Student: The target is a bacterial DUF6917 domain-containing protein, and the binder is a 64-residue minibinder.

Target sequence: MVEPYSSGLLKEDPYAKKVVIMARVVAVLRGKLENRKLSLIPMPSRALKRYEIHELIVTDEQEAAPGKEVNKIAYLAFVEILNPGVAVVGDKVILQDGKTVGRIAGFDETHMPNHENIVIKVEKRMSGEEMGINVDDLIIFLKE

Starting binder: RRRRRRREGRIRLTDPDTGIVIIAIINRERFDAFLAALDLDDEDEISMTKDEFIELLRELARRR

Computed backbone of the complex, before any changes:
């Protein structure tokens, strides 16, 4: 049985054509801030390429969106991008075991050209460690 | 099942803009590679900036 089908991850689409980007967790993070002052860029998408390393950050601020400032965050993971694709605001972010992380809210590029901060809107703000993410897990971006 | 209990290494990452320290947990192979790159051995936790961490991760990823 294929892993995604056994977890219920891709049970409705055998070609998995909703998958945009697959990323591998290269570091699991522990940390939270209440006043991070992330300025999300106005662009609603970012092209990602294989081998890029990017940071995933979560926020429970439901107004998080392109052009907005985000303050309450938790650090999720650093990931290596496994295939080229375009990440878009609203894309669903899931773990390989079927657990939903949230949806992309925007991007912070303060640290470019080093890396993107990909900001994910979530219901409950949890760090990668708190969510039980393991090193080498896959994180998957799905088109809505 | 007779393996080392610590299969992961920990890195203290400092954000120079805020001074906030976060913990990054990486697999032992990457941690050992970081130790070698920094000319260190027998450490359980090391510190670096977030930018240095990313550059080292990128170097390891490109070697695959």
């Amino acid at each position: 049985m294929v892993e995604p089908y056994s977890s219920g991850l891709l049970k409705e689409d055998p070609y998995a054509k909703k998958v945009v980007i697959m990323a591998r967790v290269v570091a699991v993070l522990r940390g939270k801030l209440e006043n991070r002052k992330l300025s999300l860029i106005p662009m609603p998408s970012r092209a990602l390429k294989r081998y890029e390393i990017h940071e995933l950050i979560v926020t429970d601020e439901q107004e998080a969106a392109p052009g907005k400032e985000v303050n309450k965050i938790a650090y999720l993971a650093f990931v290596e991008i496994l295939n080229p694709g375009v990440a878009v605001v609203g894309d669903k972010v899931i773990l390989q075991d079927g657990k939903t992380v949230g949806r992309i809210a925007g991007f912070d590029e303060t640290h470019m050209p080093n890396h993107e901060n990909i900001v994910i809107k979530v219901e409950k703000r949890m760090s990668g460690e708190e969510m039980g993410i393991n090193v080498d897990d896959l994180i998957i971006f799905l088109k809505e | 099942r007779r393996r080392r209990r610590r299969r992961e290494g920990r890195i203290r990452l400092t954000d120079p803009d805020t001074g906030i320290v976060i913990i990054a947990i990486i697999n032992r192979e990457r941690f050992d590679a970081f130790l070698a790159a920094l000319d260190l051995d027998d450490e359980d936790e090391i510190s670096m900036t977030k930018d240095e961490f990313i550059e080292l991760l990128r170097e390891l990823a490109r070697r695959r």

Where do they meet?

Tutor: Mostly on the target's strands. The binder's second strand pairs with the backbone of target Val28 and Arg30, while its second helix covers target Ile53 and Phe78, beside the loop bearing Asn114. The structures and binding effects we discuss may be plausible, but they are computed, never measured.

Student: With the starting binder as the baseline, how does Ile26→Tyr/Lys50→Arg/Ile54→Met affect affinity?

Tutor: No discernible effect is predicted, so the baseline stays. On the binder's strand, Tyr26 gives up packing against target Ala27. On the helix, Arg50 keeps the salt bridge to target Glu55 and adds a hydrogen bond to Asn117, while Met54 still covers target Ile53 and Phe78. Gains and losses may cancel.

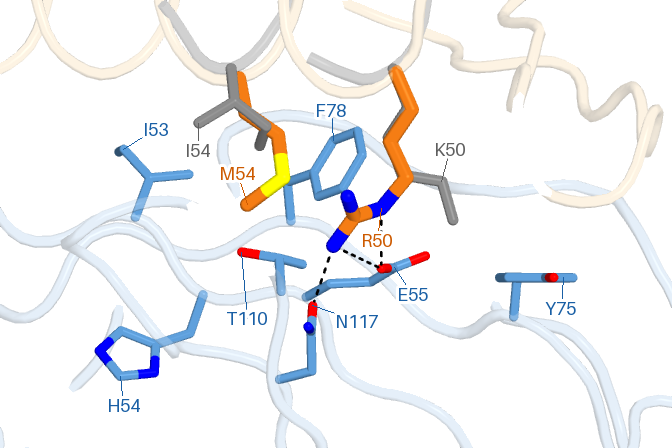
Binder mutations Lys50→Arg/Ile54→Met near target Ile53, Glu55 and Phe78, with old side chains gray, new ones orange and target residues blue. Here and below, any dashes link polar atoms that lie close in one sampled model; the text goes by what most predictions agree on, which may be fewer bonds.

Student: Can I order Ile20→Gly/Ile26→Val/Ala33→Glu without losing binding?

Tutor: Yes, predicted binding holds steady. Val26, branched like isoleucine, still rests on target Ala27, and binder position 33 has no lasting contact either way. Gly20 loses the packing on target Leu33, which suggests that contact is dispensable.

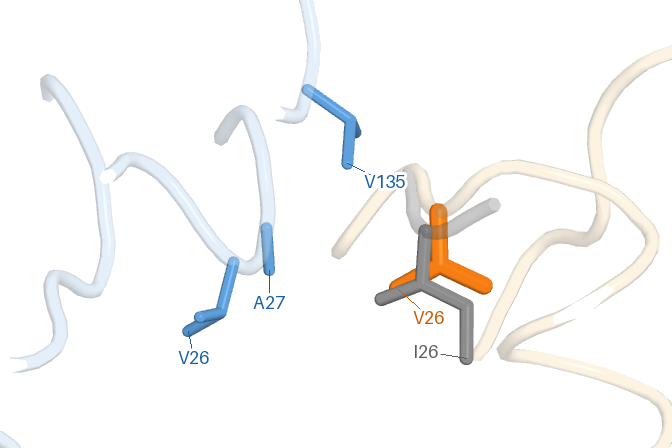
Binder Ile26→Val beside target Val26, Ala27 and Val135.

Student: Would Ile22→Gln/Ile25→Met/Asp51→Ser give me a better binder?

Tutor: No, an equivalent one is expected. Gln22 trades packing on target Leu29 for a hydrogen bond to target Glu55. Met25 leaves target Glu129 but keeps the backbone bond to Val28, which needs no particular side chain. Ser51 hydrogen-bonds to target Asn114, which the aspartate only grazed.

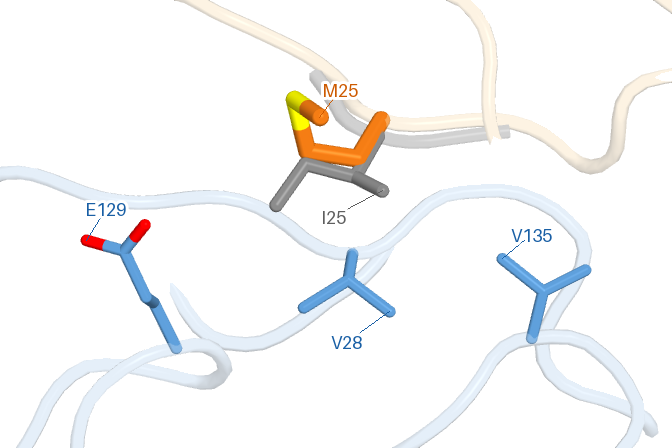
Binder Ile25→Met near target Val28 and Glu129.

Student: True or false: Leu13→Gln/Asp51→Thr/Arg58→Tyr would outperform the baseline.

Tutor: False, it is predicted to underperform. Tyr58, on the second helix, keeps arginine's packing on target Ile53, bonds to its backbone and reaches Glu52. Gln13 and Thr51 only skim the target, like their predecessors, and binder Arg30 loses its salt bridge to target Asp136. Putting a polar residue near target Phe78 at binder position 13 may cost something, but it isn't isolated.

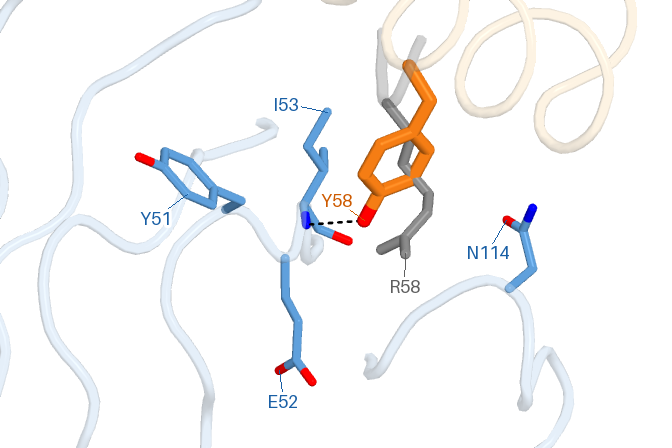
Binder Arg58→Tyr near target Glu52 and Ile53.

Student: How would you rate Ile26→Val/Asn27→Thr/Arg58→Lys?

Tutor: Neutral, by prediction. Val26 again packs on target Ala27. Thr27 stays against target Val135 but drops the hydrogen bond to Asp136, and Lys58 moves from target Ile53 to the backbone of Asn114. Binder Arg30's salt bridge goes here too, so losing it need not hurt.

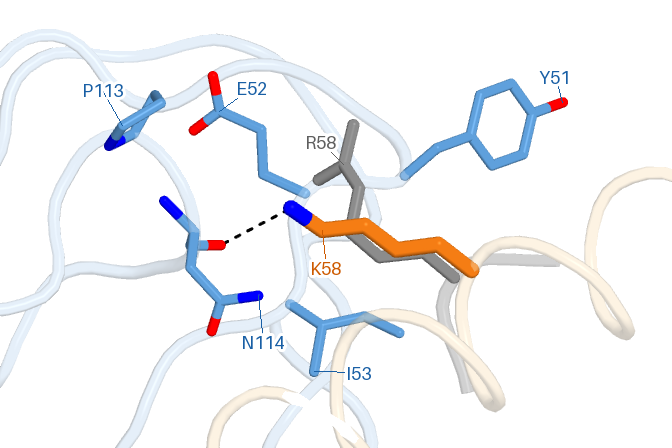
Binder Arg58→Lys near target Ile53 and Asn114.

Student: What does Asp15→Met/Asp51→Glu/Arg58→Tyr do to affinity?

Tutor: Nothing discernible in the model. Met15, on the first strand, exchanges a salt bridge with target Arg36 for packing on Tyr75, and the longer Glu51 reaches target His111 with a hydrogen bond. Tyr58 repeats its earlier contacts, so the earlier drop more likely involved Gln13 or Thr51.

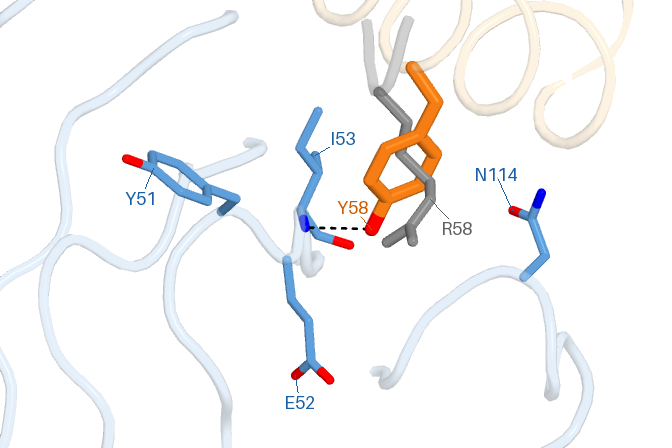
Binder Arg58→Tyr with target Tyr51, Glu52 and Ile53.

Student: Is Ile25→Tyr/Lys50→Tyr/Ala61→Ser safe to order?

Tutor: Yes, binding is expected to hold, though the baseline stays. Tyr25 keeps the strand pairing and adds hydrogen bonds to target Arg30 and Glu129. Ser61, formerly a glancing contact, bonds to target Glu80. Tyr50 still covers target Phe78 but forfeits the salt bridge to Glu55, perhaps offsetting those gains.

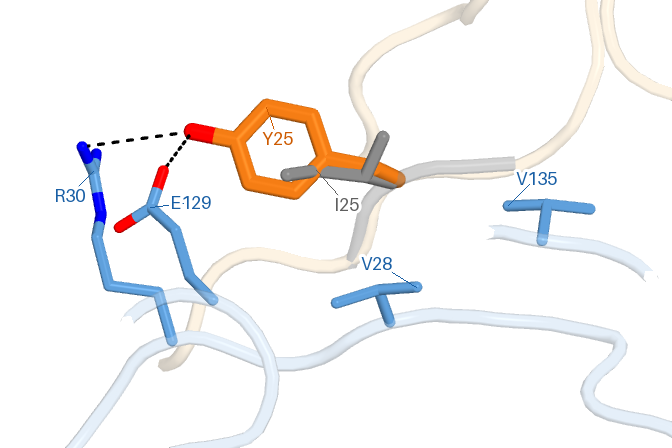
Binder Ile25→Tyr near target Val28, Arg30 and Glu129.

Student: Would I get a better binder from Ile20→Arg/Ile23→Glu/Ala24→Ile?

Tutor: No, a far worse one is predicted, and it cannot be placed reliably on the target. All three lie on the pairing strand, where Ile20 touched target Leu33 and Ile23 bonded to the backbone of target Arg30. Ala24 sat just off target Ala27, Val28 and Leu29, so a larger side chain might push the strands apart. Without a trustworthy structure, that is conjecture.

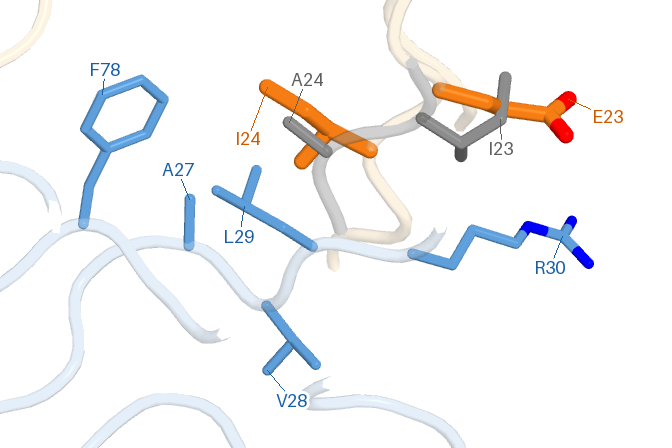
Binder Ile23→Glu/Ala24→Ile beside target Ala27, Val28, Leu29 and Arg30.

Student: True or false: Lys50→Leu/Leu57→Val/Arg58→Asn would beat the baseline.

Tutor: False, it falls far behind in the prediction. Leu50 packs on target Phe78 and His111 but cannot form the salt bridge. The shorter Val57 keeps target Ile53 and loses Val26, and Asn58 hardly reaches Ile53. Since the Tyr50 design managed without that bridge, thinner packing along the helix is a reasonable suspect.

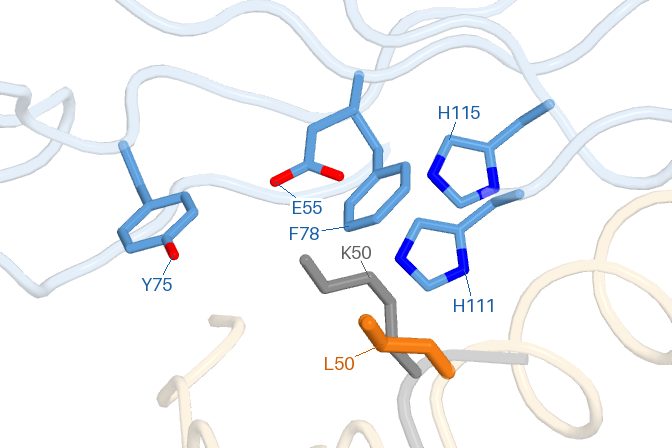
Binder Lys50→Leu near target Glu55, Phe78 and His111.

Student: Rate Asp15→Ser/Ile20→Met/Ala61→Val.

Tutor: Harmful, the model suggests. Met20 preserves packing on target Leu33, and Val61, like alanine, only brushes the target around Glu80. Ser15 loses the salt bridge to target Arg36 and, unlike Met15, offers nothing in exchange, which may contribute.

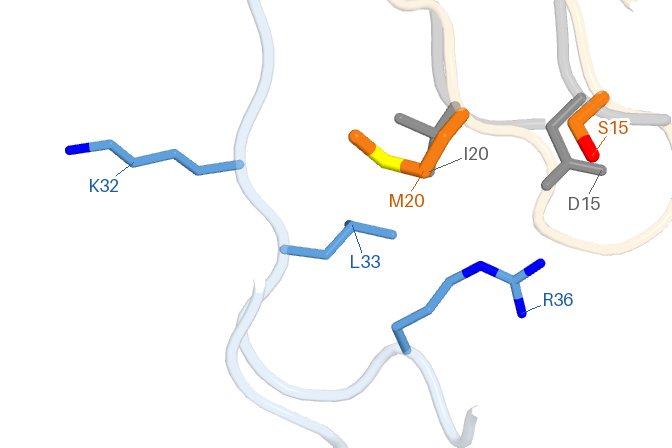
Binder Asp15→Ser/Ile20→Met near target Leu33 and Arg36.

Student: Evaluate the effect of Ile20→Val/Ile23→Tyr/Ala24→Leu on affinity.

Tutor: Predicted affinity drops sharply, with no dependable bound structure. These are the same strand positions facing target Ala27 through Leu33, with different replacements. Both designs enlarge binder Ala24, which fits the idea of crowding, but both also change Ile23, so the cause stays open.

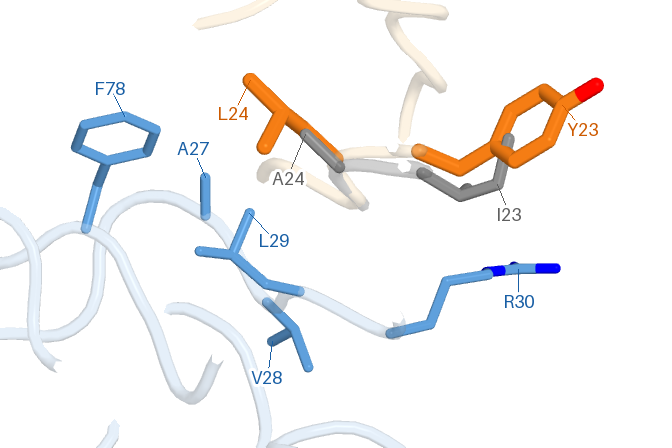
Binder Ile23→Tyr/Ala24→Leu beside target Ala27, Val28, Leu29 and Arg30.

Student: Can I order Ile26→Ser/Asn27→Tyr/Glu55→Gln without worrying?

Tutor: No, predicted binding falls a long way. Ser26 replaces hydrophobic packing on target Ala27 with a hydrogen bond to the backbone of target Val26. Tyr27 stays on target Val135 but loses Asp136, and binder Gln55 loses the hydrogen bond to target Asn114. Valine and tyrosine were tolerated at binder position 26, so serine may be too small and polar, though its companions could equally be responsible.

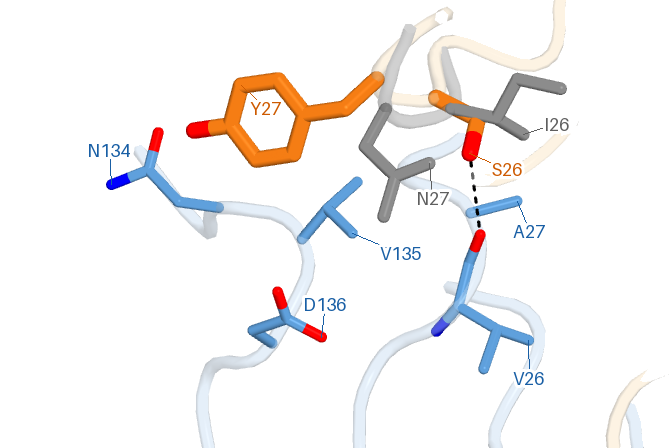
Binder Ile26→Ser/Asn27→Tyr near target Val26, Ala27, Val135 and Asp136.

Student: Would Arg10→Lys/Ile25→Val/Leu57→Phe improve on what I have?

Tutor: No, it is modelled as a worse binder. Lys10 leaves a positive charge near target Arg30, as before. Val25 keeps its backbone bond but loses target Glu129, as Met25 did without evident harm. Phe57 touches target Val26 and Ile53 just as leucine does. The ring might fit less comfortably, but the contacts don't explain the drop.

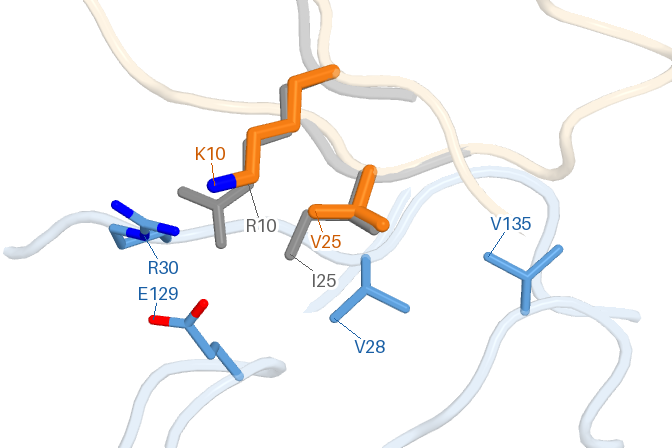
Binder Arg10→Lys/Ile25→Val near target Val28, Arg30 and Glu129.

Student: True or false: Ile23→Thr/Phe34→Leu/Ser47→Asp would outperform the baseline.

Tutor: True, by prediction, and it becomes the new baseline. Thr23, branched and well suited to a strand, keeps both the backbone bond and the packing with target Arg30. Binder positions 34 and 47, in the first helix and third strand, have no lasting target contact before or after. Binder Leu13 now packs on target Phe78 and Asp51 bonds to Asn114, but both also happen in designs that gained nothing, so the contacts leave the improvement unexplained.

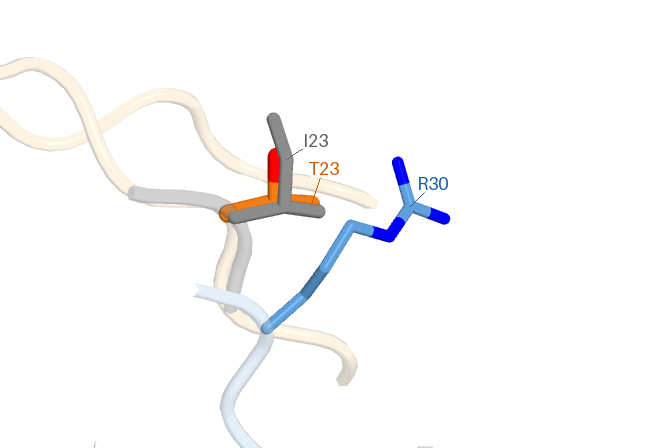
Binder Ile23→Thr beside target Arg30.

Student: On that baseline, how do you rate Thr18→Ala/Arg30→Tyr/Arg58→Glu?

Tutor: Probably harmful to predicted binding. Ala18, in a loop, keeps target Arg36 but loses Leu33. Tyr30, on the first helix, swaps the salt bridge with target Asp136 for a hydrogen bond to Glu80. Glu58 shifts from the backbone of target Asn114 to Ile53 and Glu52, and binder Asp15 loses its salt bridge. Removing two positive charges near acidic target residues may be unfavorable.

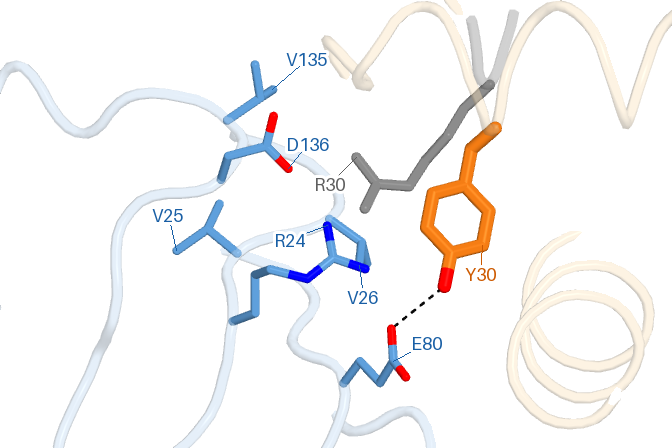
Binder Arg30→Tyr near target Val26, Glu80 and Asp136.

Student: How does affinity respond to Ile20→Asn/Glu45→Asp/Ile46→Pro?

Tutor: The prediction shows no real change, so these aren't kept. Asn20 still lies against target Leu33, and its amide adds a hydrogen bond to Tyr75. Binder positions 45 and 46 remain off the interface. Elsewhere, the binder's strands gain contacts while Leu57 loses packing on target Ile53 and Phe78, perhaps an even trade.

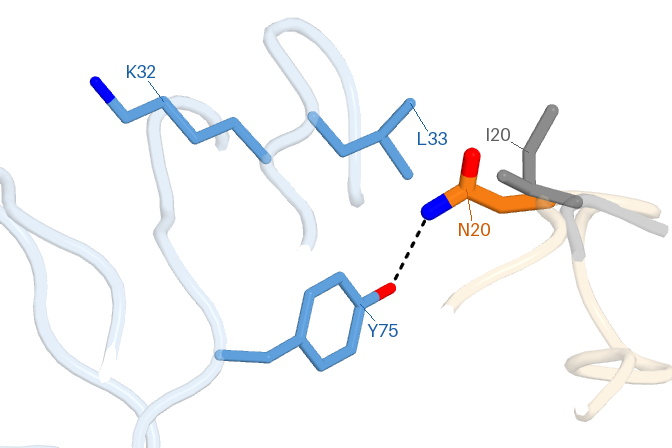
Binder Ile20→Asn near target Leu33 and Tyr75.

Student: Can I order Asn27→Ser/Asp51→Ala/Ile54→Thr and keep my binding?

Tutor: Yes, binding is predicted to improve, and this becomes the baseline. Thr54 preserves isoleucine's packing on target Ile53, Phe78 and His115 while adding a hydrogen bond to Asn114. A methyl and a hydroxyl plausibly suit this border between hydrophobic patch and polar loop. Ala51 lets go of target His111 but keeps the backbone bond to Asn114, and Ser27 withdraws from target Val135 and Asp136. No single mutation can take the credit.

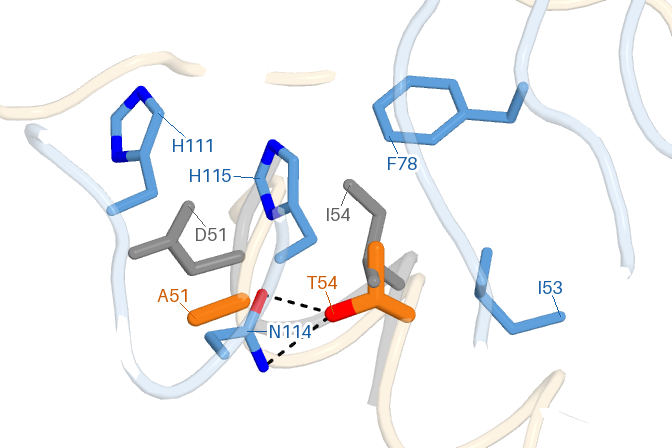
Binder Asp51→Ala/Ile54→Thr near target Ile53, Phe78, Asn114 and His115.

Student: Would Leu13→Ala/Arg30→Asn/Met48→Ala make a better binder still?

Tutor: No, a much worse one is predicted, with no reliable placement on the target. Binder Leu13 packed on target Phe78, and binder Arg30 lay on target Val26 while pairing with Asp136. Shorter side chains probably reach neither patch. Met48 had no lasting target contact, but might support the binder's own fold.

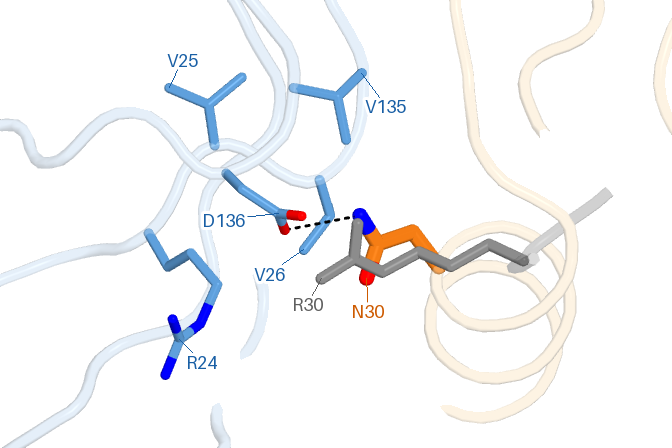
Binder Arg30→Asn near target Arg24, Val26 and Asp136.

Student: True or false: Arg30→Lys/Phe53→Leu/Ala61→Leu would bind better than the baseline.

Tutor: False, it is expected to bind less well. Lys30 keeps the charge yet scarcely meets target Val26 or Asp136. Binder Leu53 holds target Phe78 but no longer spans to Ala27 as the ring did. Leu61 adds target Ile53 to its contact with Glu80, apparently too little to compensate.

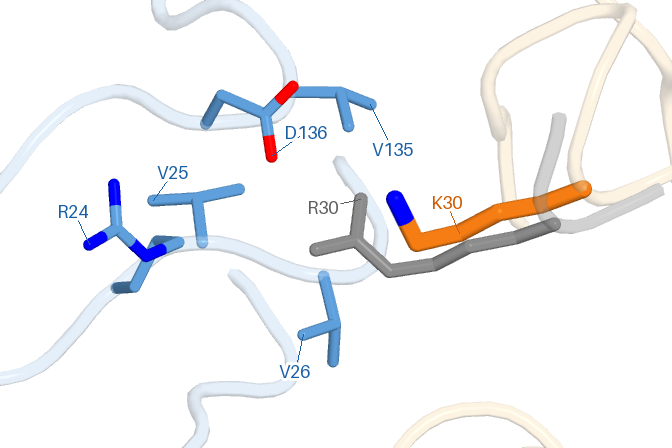
Binder Arg30→Lys near target Arg24, Val26 and Asp136.

Student: Which design is best overall?

Tutor: The current baseline, carrying Ile23→Thr/Phe34→Leu/Ser47→Asp and Asn27→Ser/Asp51→Ala/Ile54→Thr. It is predicted to bind better than the starting binder, with a confidently modelled interface.

Final binder: RRRRRRREGRIRLTDPDTGIVITAIISRERFDALLAALDLDDEDEIDMTKAEFTELLRELARRR

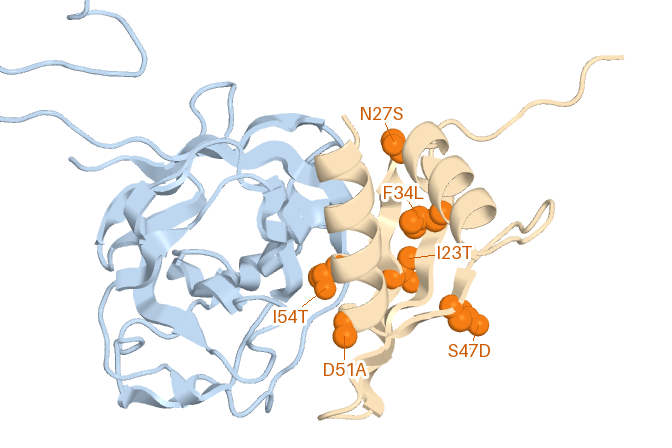
The final complex, with the target pale blue, the binder pale orange and side chains that differ from the start as orange spheres.

Student: So what does this target want from a binder?

Tutor: The predictions favor a strand whose positions 23 and 25 pair with the backbone of target Arg30 and Val28. Threonine or isoleucine serves at 23, alongside a small residue at 24 and a hydrophobic one at 26. Binder positions 20 and 25 accept varied side chains.

They also favor covering target Val26, Ala27, Ile53 and Phe78 with binder Leu13, Phe53 and Leu57, plus threonine at 54 to pack while bonding to target Asn114. Long, positive side chains suit the edges: binder Arg30 toward target Asp136, Lys50 toward target Glu55, and Arg58 toward the backbone of Asn114, although no single salt bridge appears essential.

Avoid bulk at binder position 24, shrinking the hydrophobic side chains at 13, 53 and 57, serine at 26, and replacing binder Arg30. Extra hydrogen bonds alone often bring no predicted gain. Because the mutations always come in groups, each of these preferences remains an inference.